# Fitting a nanobody to a DUF6176 family protein

A tryptophan sits on a helix of the DUF6176 family protein from Traorella massiliensis, offering a broad ring for a binder to lean against. The site around it also takes in several strands and an acidic loop. Here a script made substitutions in a nanobody directed at that site. Every structure and every verdict on binding came from computation, not measurement.

Target sequence: MKGDHMKCECSRFRVIEGKSALVDEWLSFLNHHIKETSLTLVDEKIYVEAIFRERNDEGEFLYWFTLEDEGGQKVEESTSWIDQKHLEYWYACIDEDYSSMTLESEVLLIHPDVNL

Starting nanobody: QVQLQESGGGLVQAGGSLRLSCAASAAISSFFRVGWYRQAPGKERAAAAAAYSPGTTRAADSVKGRFTISRDNAKNTVYLQMNSLKPEDTAVYYCAAKKSVYNGERYWGQGTQVTVSS

Predicted structure:
């Protein structure tokens, strides 16, 4: 039962031109509220969520790594104040017109002492 | 798997109107974003308009005020109303859906041709 339907994915999203400072604020907000944000993962069935940032010749990108079970609540359906503020940043910073991409893991190794 | 089917394209004179339809195999109320993209000859595919859950819409500057995107949840269909059409609007128009915020996967229709003659 536990872990039978786990998915490990990484999606790449483009930051809207000129929004780098707002992304700084956004990521600072998430790190400042890490305990509260981590509690929202329970209903979402997300075991690990990590966000990476890259700048290159094509622009600025955020990479969204998730390890999650199936059937979790969508963040867009959350009534949590922290999720709602997080989504306000998303709408302000993420270029949804750009073709995002998603990769699934080919190999997933988890340390045997981690209970998932 | 989400299947999308566009319809409503065709030939129209400049200044005219067309309404494109995108029928979905899954409830469109469950999608985070549904958008219309277009690809003109020799150009890259670009977004024209999009609708977001719960109801915000956006349009590209080049079509703002002329194109309107809407949803009909009862008919499970997304529409693009295109008014005051110009020859530069000539393109293949694609419907695309994104189911959730954190997943970047997009589901695409096969496209419908819109040709605007002067």
């Amino acid at each position: 039962m536990k872990g039978d339907h786990m998915k490990c994915e990484c999606s790449r999203f483009r930051v809207i031109e000129g929004k780098s400072a707002l992304v700084d604020e956004w990521l600072s907000f998430l790190n400042h509220h890490i305990k509260e944000t981590s509690l929202t993962l329970v209903d979402e069935k997300i075991y690990v969520e990590a966000i990476f940032r890259e700048r290159n010749d094509e622009g600025e990108f955020l990479y969204w790594f998730t390890l999650e079970d199936e059937g979790g609540q969508k963040v867009e359906e959350s009534t949590s104040w922290i999720d709602q503020k997080h989504l306000e940043y998303w709408y302000a910073c993420i270029d949804e017109d750009y073709s995002s991409m998603t990769l699934e893991s080919e190999v997933l190794l988890i340390h045997p002492d981690v209970n998932l | 798997q989400v299947q999308l089917q566009e319809s409503g394209g065709g030939l129209v004179q400049a200044g005219g109107s067309l309404r494109l339809s995108c029928a979905a195999s899954a409830a469109i109320s469950s999608f985070f974003r549904v958008g219309w993209y277009r690809q003109a000859p020799g150009k890259e595919r670009a977004a024209a308009a999009a609708a977001y859950s719960p109801g915000t819409t956006r349009a590209a500057d080049s079509v703002k005020g002329r194109f309107t995107i809407s949803r009909d949840n009862a008919k499970n269909t997304v529409y693009l109303q295109m008014n005051s059409l110009k020859p530069e609007d000539t393109a293949v128009y694609y419907c695309a859906a994104k189911k959730s915020v954190y997943n970047g996967e997009r589901y695409w229709g096969q496209g419908t041709q819109v040709t605007v003659s002067s």

Residues are numbered sequentially along each chain, not by an antibody scheme. The nanobody's binding loops are CDR1 (including positions 32 and 33), CDR2 (52 to 58) and CDR3 (98 to 106). Each step modified the best design so far, and only predicted improvements were carried forward.

## Step 1: lysine 98 to glutamate, tyrosine 102 to tryptophan, asparagine 103 to tyrosine

In CDR3, Lys98 formed a salt bridge with target Glu96, Tyr102 nestled against target Trp64, His86 and Trp90, and Asn103 hydrogen-bonded to target Glu9 and Thr102. The predicted outcome for engagement was a large loss. No reliable complex emerged. Both the charge reversal and the bulkier rings were plausible causes.

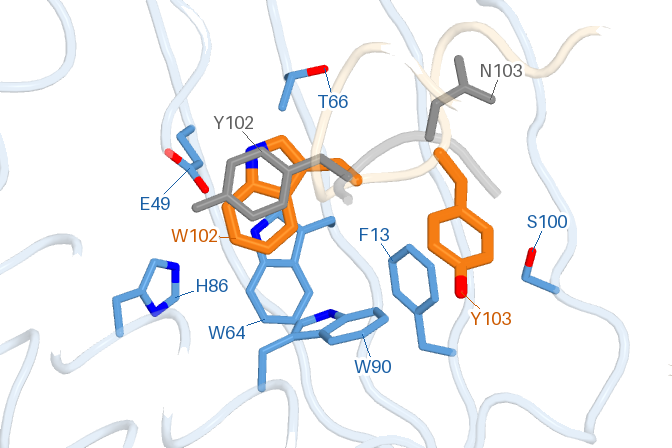
Tyrosine 102 to tryptophan and asparagine 103 to tyrosine near target Trp64, His86 and Trp90, with old side chains gray, new ones orange and target residues blue. In every panel, a dashed line is a polar contact in that particular model; a bond that most other predictions lack is treated as absent in the text.

## Step 2: arginine 33 to lysine, glutamate 105 to glutamine

Arg33 paired with target Asp97, while Glu105 bonded through its backbone to target Thr102. With these substitutions, the target was expected to be held far more weakly. The binding pose became uncertain, leaving no contacts to explain why such mild changes cost so much.

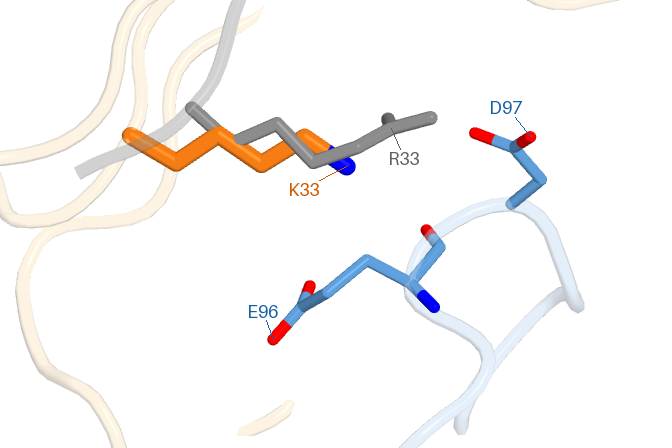
Arginine 33 to lysine, with target Glu96 and Asp97.

## Step 3: phenylalanine 32 to tyrosine, arginine 33 to lysine, asparagine 103 to methionine

Phe32 rested on target Tyr91 and Glu96, beside Arg33's salt bridge, and Asn103 bonded to target Glu9 and Thr102. Binding was predicted to be poorer. Again the nanobody could not be placed with confidence. Lys33 had now appeared in two losses, though never alone.

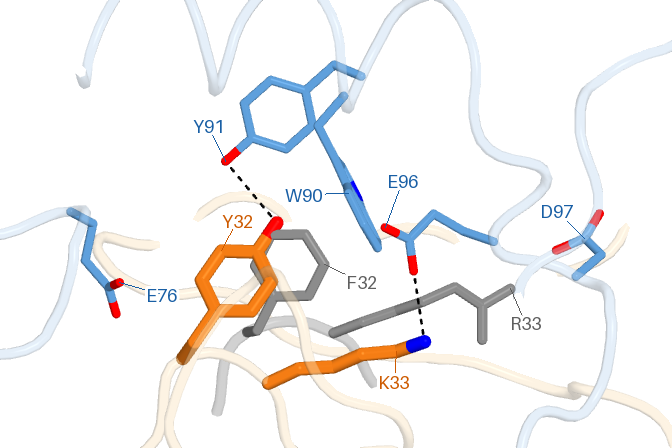
Phenylalanine 32 to tyrosine and arginine 33 to lysine, with target Tyr91, Glu96 and Asp97.

## Step 4: proline 54 to alanine

Pro54, in CDR2, had no consistent contact with the target. The computed call on replacing it was favorable, and Ala54 joined the best design so far. It only grazed target Tyr91, so the benefit may have come from freeing the backbone of proline's rigid ring.

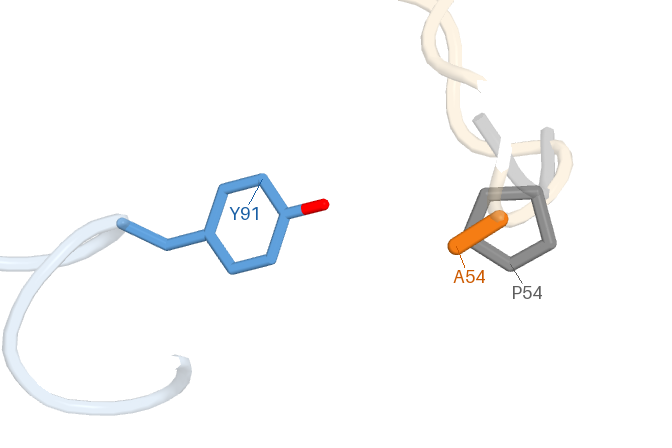
Proline 54 to alanine, with target Tyr91.

## Step 5: asparagine 103 to methionine

Asn103's hydrogen bonds reached target Glu9 and Thr102, both on strands. This single substitution was predicted to lower affinity. Methionine lay against target Glu68 instead, and neighboring Tyr102 lost its backbone bond to target Ser11. A greasy side chain apparently could not replace the amide's polar contacts.

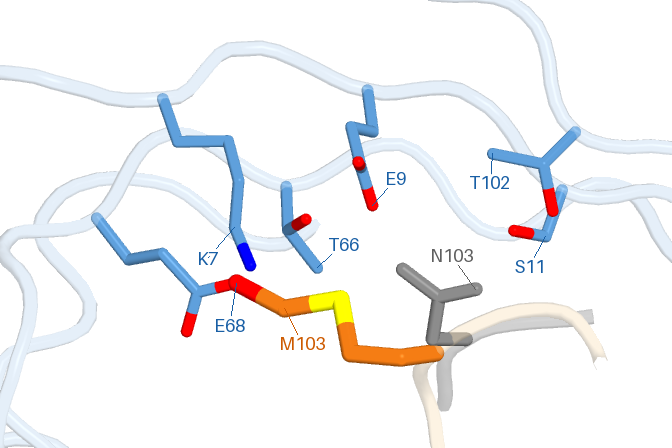
Asparagine 103 to methionine, with target Glu9, Glu68 and Thr102.

## Step 6: serine 100 to tryptophan

The nanobody's Ser100 sat against target Lys74. Tryptophan greatly weakened predicted binding. No trustworthy pose remained, perhaps because the loop, as then arranged, had no room for the ring.

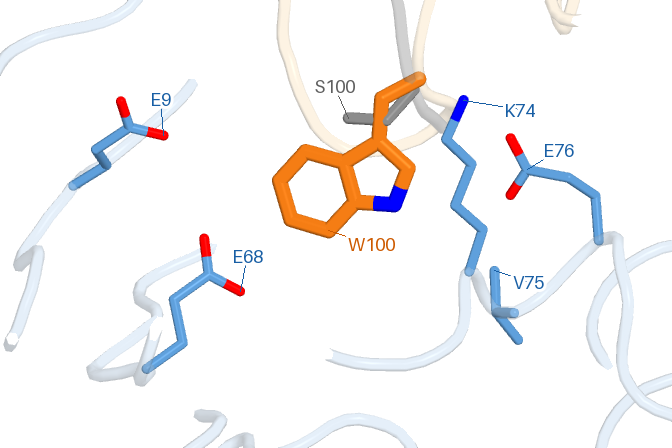
Serine 100 to tryptophan, with target Glu68, Lys74 and Val75.

## Step 7: phenylalanine 32 to tyrosine

Phe32 now touched target Glu76 and Tyr91. The modelled result of adding a hydroxyl was a large loss. Tyr32 hydrogen-bonded to target Glu96, but the nanobody's Lys98 stopped packing against that residue, and its Tyr52 left target Tyr91. The new bond seemed to come at its neighbors' expense.

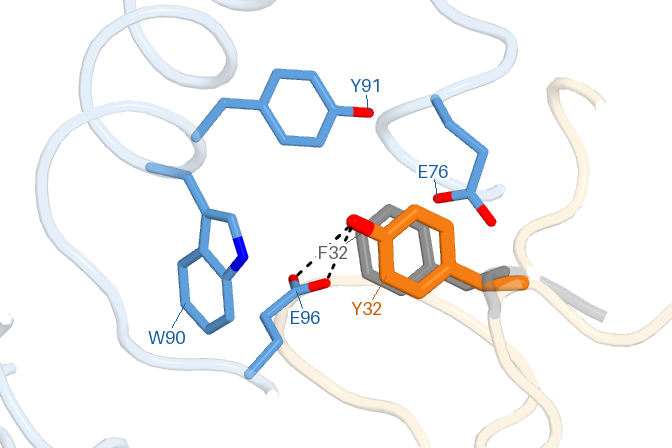
Phenylalanine 32 to tyrosine, with target Glu76, Tyr91 and Glu96.

## Step 8: threonine 56 to leucine, valine 101 to isoleucine

Thr56 made no lasting contact, while Val101 touched target Val75, Glu76, Leu87 and Trp90. With both replaced, a tighter hold was predicted, and the pair was kept. Leu56 reached target Tyr91, and Ile101 settled on target Val75 and Trp90. Either hydrophobic fit could have supplied the gain. Meanwhile, the nanobody's Lys99 and Ser100 let go of target Lys74.

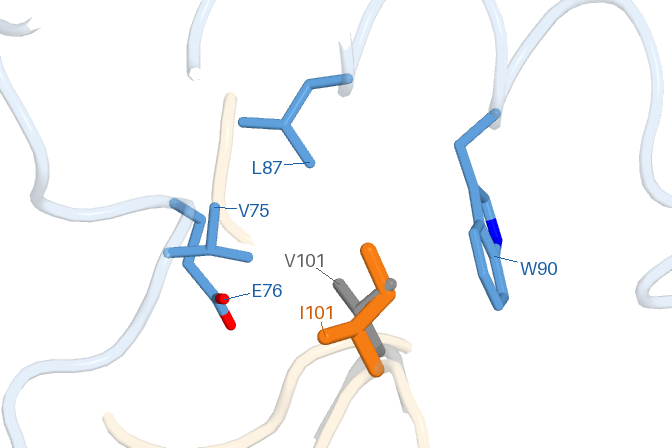
Valine 101 to isoleucine, with target Val75, Glu76, Leu87 and Trp90.

## Step 9: serine 100 to tryptophan, glycine 104 to alanine

The nanobody's Ser100 no longer had a steady partner, and Gly104 made backbone bonds to target Ser11 and Thr102. Predicted binding was comparable, so neither substitution was retained. Trp100 now lay on target Ile46, Thr66 and Glu68. Ala104 preserved the backbone bonds and added packing against target Phe13, Ser100 and Met101. The altered loop seemed able to accommodate tryptophan, but more contact brought no clear gain.

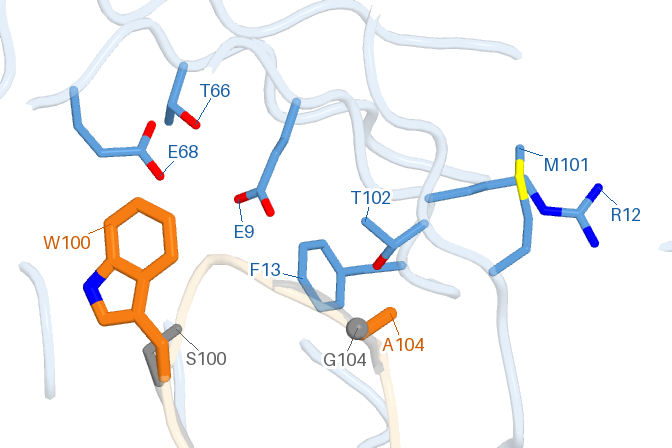
Glycine 104 to alanine and serine 100 to tryptophan, with target Phe13, Thr66, Glu68 and Met101.

## Step 10: isoleucine 101 to tyrosine

Ile101 rested on target Val75 and Trp90. The computed verdict on tyrosine was unfavorable. Tyr101 reached target Trp64 and hydrogen-bonded to target His86, while the nanobody's Tyr102 lost its own bond to that histidine. The adjacent rings probably competed for one pocket.

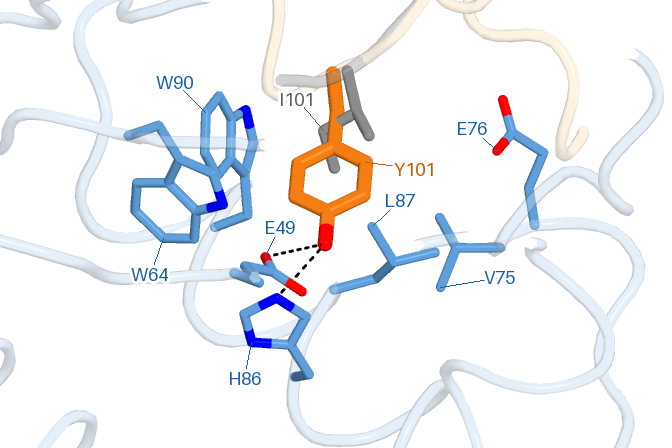
Isoleucine 101 to tyrosine, with target Trp64, Val75, His86 and Trp90.

## Step 11: serine 100 to tryptophan, glutamate 105 to asparagine, arginine 106 to tyrosine

In the nanobody, Ser100 was unengaged, Glu105 made a backbone bond to target Thr102, and Arg106 formed a salt bridge with target Glu96. The variant was predicted to preserve affinity and was set aside. Trp100 found the same patch as before, Asn105 only brushed target Thr102, and Tyr106 offered a hydrogen bond in place of the salt bridge. Gains and losses may have cancelled.

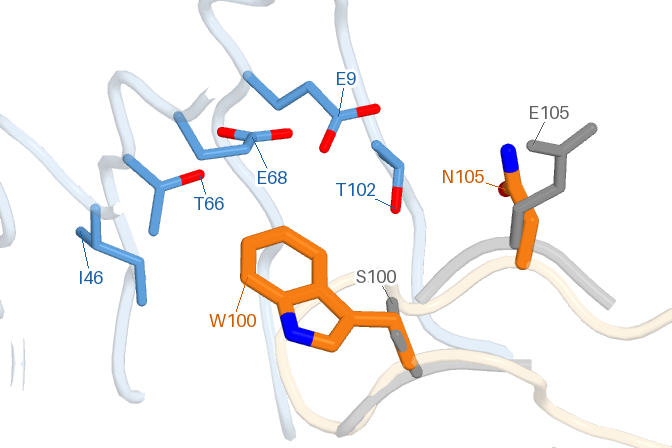
Serine 100 to tryptophan and glutamate 105 to asparagine, with target Ile46, Thr66, Glu68 and Thr102.

## Step 12: serine 100 to tryptophan, glycine 104 to alanine, glutamate 105 to asparagine

The nanobody's Ser100 was still free, with Gly104 and Glu105 bonding to the target's strands through their backbones. These substitutions improved predicted binding, and all three entered the best design so far. Trp100 and Ala104 repeated their step 9 contacts, while Asn105 packed against target Thr102 and bonded to its backbone. Asparagine was the only difference from that step, so it tipped the balance in this setting, perhaps by fastening the loop to the strand.

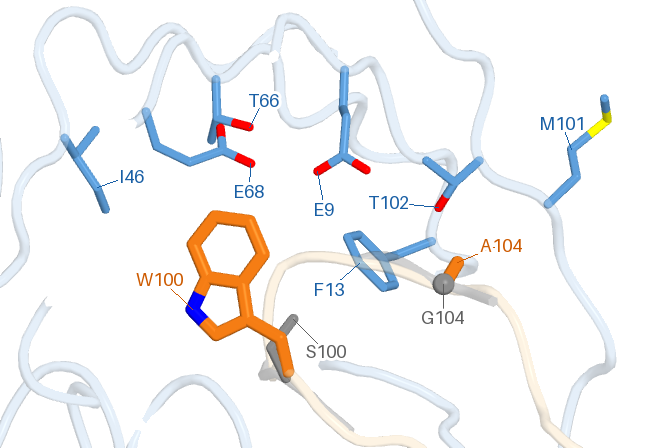
Glycine 104 to alanine and serine 100 to tryptophan, with target Phe13, Ile46, Thr66 and Met101.

## Step 13: alanine 104 to leucine, asparagine 105 to lysine

Ala104 was tucked against target Phe13 and Met101, and Asn105 against target Thr102. The predicted effect on engagement was a severe loss. No dependable pose was found. Longer side chains may have pried the backbone off the strands, though neither was tested alone.

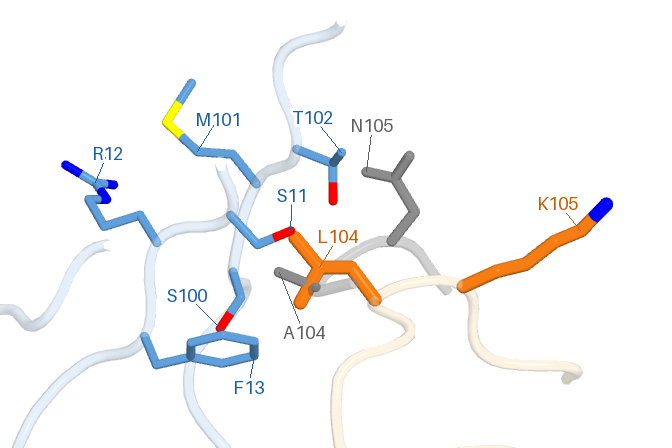
Alanine 104 to leucine and asparagine 105 to lysine, with target Phe13, Met101 and Thr102.

## Step 14: arginine 58 to isoleucine, isoleucine 101 to alanine, asparagine 103 to histidine

Arg58 bonded to the backbone of target Tyr91, Ile101 covered target Val75 and Trp90, and Asn103 held target Glu9 and Thr102. The modelled grip became much weaker. Ile58 lost contact, Ala101 traded its packing for a backbone bond to target Glu76, and His103 scarcely reached asparagine's partners. The damage may have been cumulative.

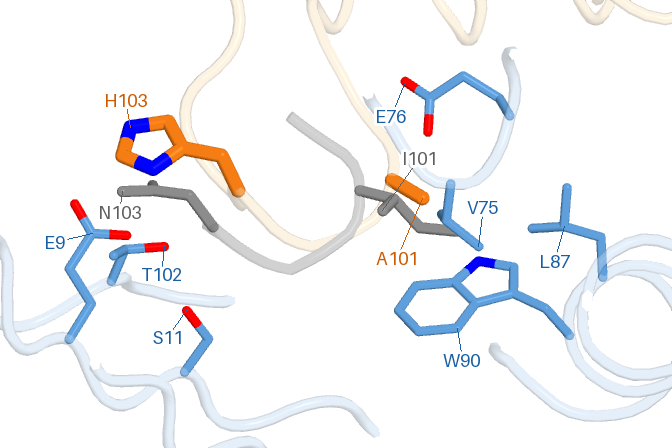
Isoleucine 101 to alanine and asparagine 103 to histidine, with target Glu9, Val75, Trp90 and Thr102.

## Step 15: tyrosine 102 to lysine

Tyr102 packed among target Ile46, Glu49, Trp64, Thr66 and Trp90, bonding to target Ser11 and His86. With lysine, binding was expected to be poorer. Lys102 formed salt bridges with target Glu44 and Glu49 but lost those hydrogen bonds, and the nanobody's Trp100 left its patch. Matching charge apparently did not make up for the ring's fit.

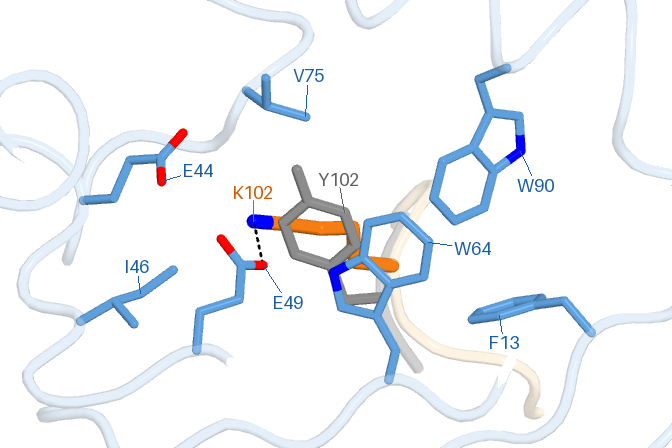
Tyrosine 102 to lysine, with target Glu44, Glu49, Trp64 and Trp90.

## Step 16: arginine 58 to glutamate

Arg58's contact was a hydrogen bond to the backbone of target Tyr91. The computed call on reversing its charge was neutral, and arginine stayed. Glu58 found no stable partner, suggesting that the bond was dispensable.

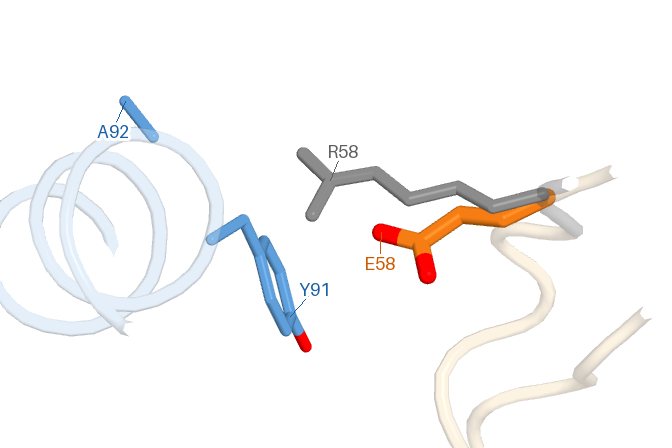
Arginine 58 to glutamate, with target Tyr91 and Ala92.

## Step 17: lysine 98 to valine, asparagine 105 to glutamine

Lys98 paired with target Glu96, and Asn105 sat on target Thr102. The variant was modelled as lowering affinity. Val98 lost contact, Gln105 made only a bond through its own backbone, and the nanobody's Ala104 slipped off target Met101. Either the missing charge or the longer amide could have been responsible.

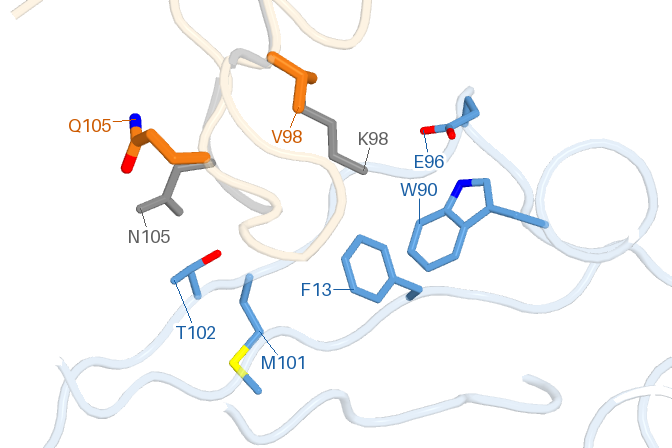
Asparagine 105 to glutamine and lysine 98 to valine, with target Glu96, Met101 and Thr102.

## Step 18: serine 53 to aspartate, arginine 58 to lysine

Ser53 lightly touched target Glu76, and Arg58 bonded to target Tyr91. Together the substitutions weakened predicted binding. Lys58 kept that bond, while Asp53 gained a salt bridge with target Lys74 but sat close to the like-charged Glu76. In CDR3, Ala104 and Asn105 lost bonds to the strands. Given position 58's tolerance, aspartate was the likelier cause.

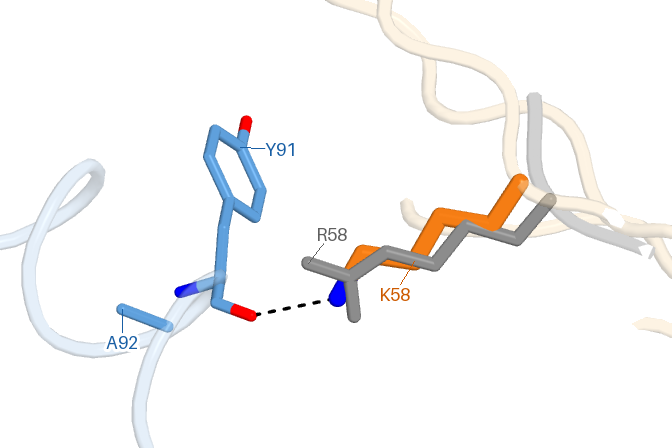
Arginine 58 to lysine, with target Tyr91 and Ala92.

## Step 19: tyrosine 52 to isoleucine, serine 53 to aspartate, arginine 58 to isoleucine

Tyr52 lay across target Tyr91 and Glu96, Ser53 skimmed target Glu76, and Arg58 held target Tyr91's backbone. The predicted outcome was a large loss. Neither isoleucine kept contact, although Asp53 packed against target Tyr91 and made a backbone bond to it. Losing the aromatic ring probably contributed, but no variant isolated it.

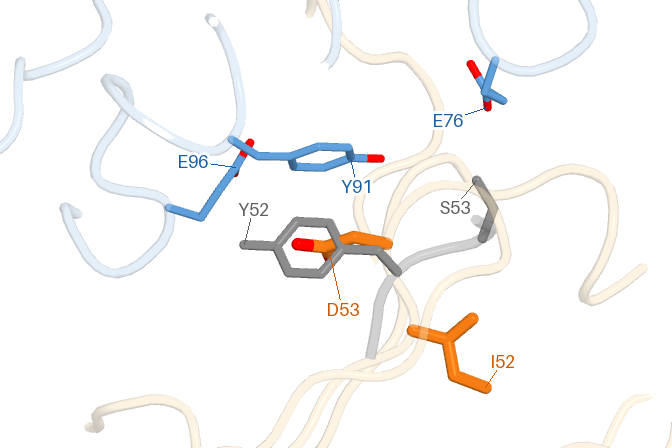
Serine 53 to aspartate and tyrosine 52 to isoleucine, with target Glu76, Tyr91 and Glu96.

## The resulting design

The overall best came from step 12, carrying Ala54, Leu56, Trp100, Ile101, Ala104 and Asn105. It was predicted to bind far better than the start, with a confidently modelled interface.

Final nanobody: QVQLQESGGGLVQAGGSLRLSCAASAAISSFFRVGWYRQAPGKERAAAAAAYSAGLTRAADSVKGRFTISRDNAKNTVYLQMNSLKPEDTAVYYCAAKKWIYNANRYWGQGTQVTVSS

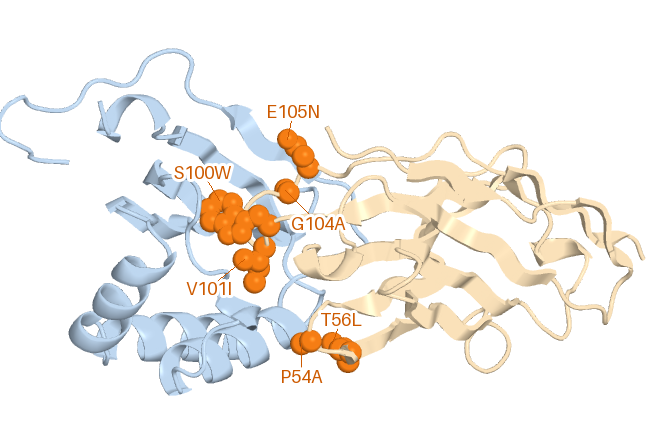
The final complex, with the target pale blue, the nanobody pale orange and the side chains that differ from the start as orange spheres.

## What this target wants

The predictions favor a closely fitted CDR3. Its center is a tyrosine at 102, packed against target Trp64 and Trp90 and bonded to His86, with a medium-sized hydrophobic residue at 101 covering target Val75 and Trp90. Along the target's strands, they favor short amides at 103 and 105 around a small residue at 104. Tryptophan at 100 belongs with that arrangement, having fared badly alone in an earlier loop.

At target Glu96 and Asp97, the favored designs kept positive charges at binder positions 33, 98 and 106, although none was tested singly. Around target Tyr91, they carried Phe32, Tyr52 and Leu56, with alanine preferred to proline at 54. Position 58 appeared forgiving.

The predictions argue against tyrosine at 32 or 101, lysine at 102 and methionine at 103, and less directly against aspartate at 53 or bulk at 104. Here, a new hydrogen bond or salt bridge often came with weaker predicted binding when neighboring contacts were lost.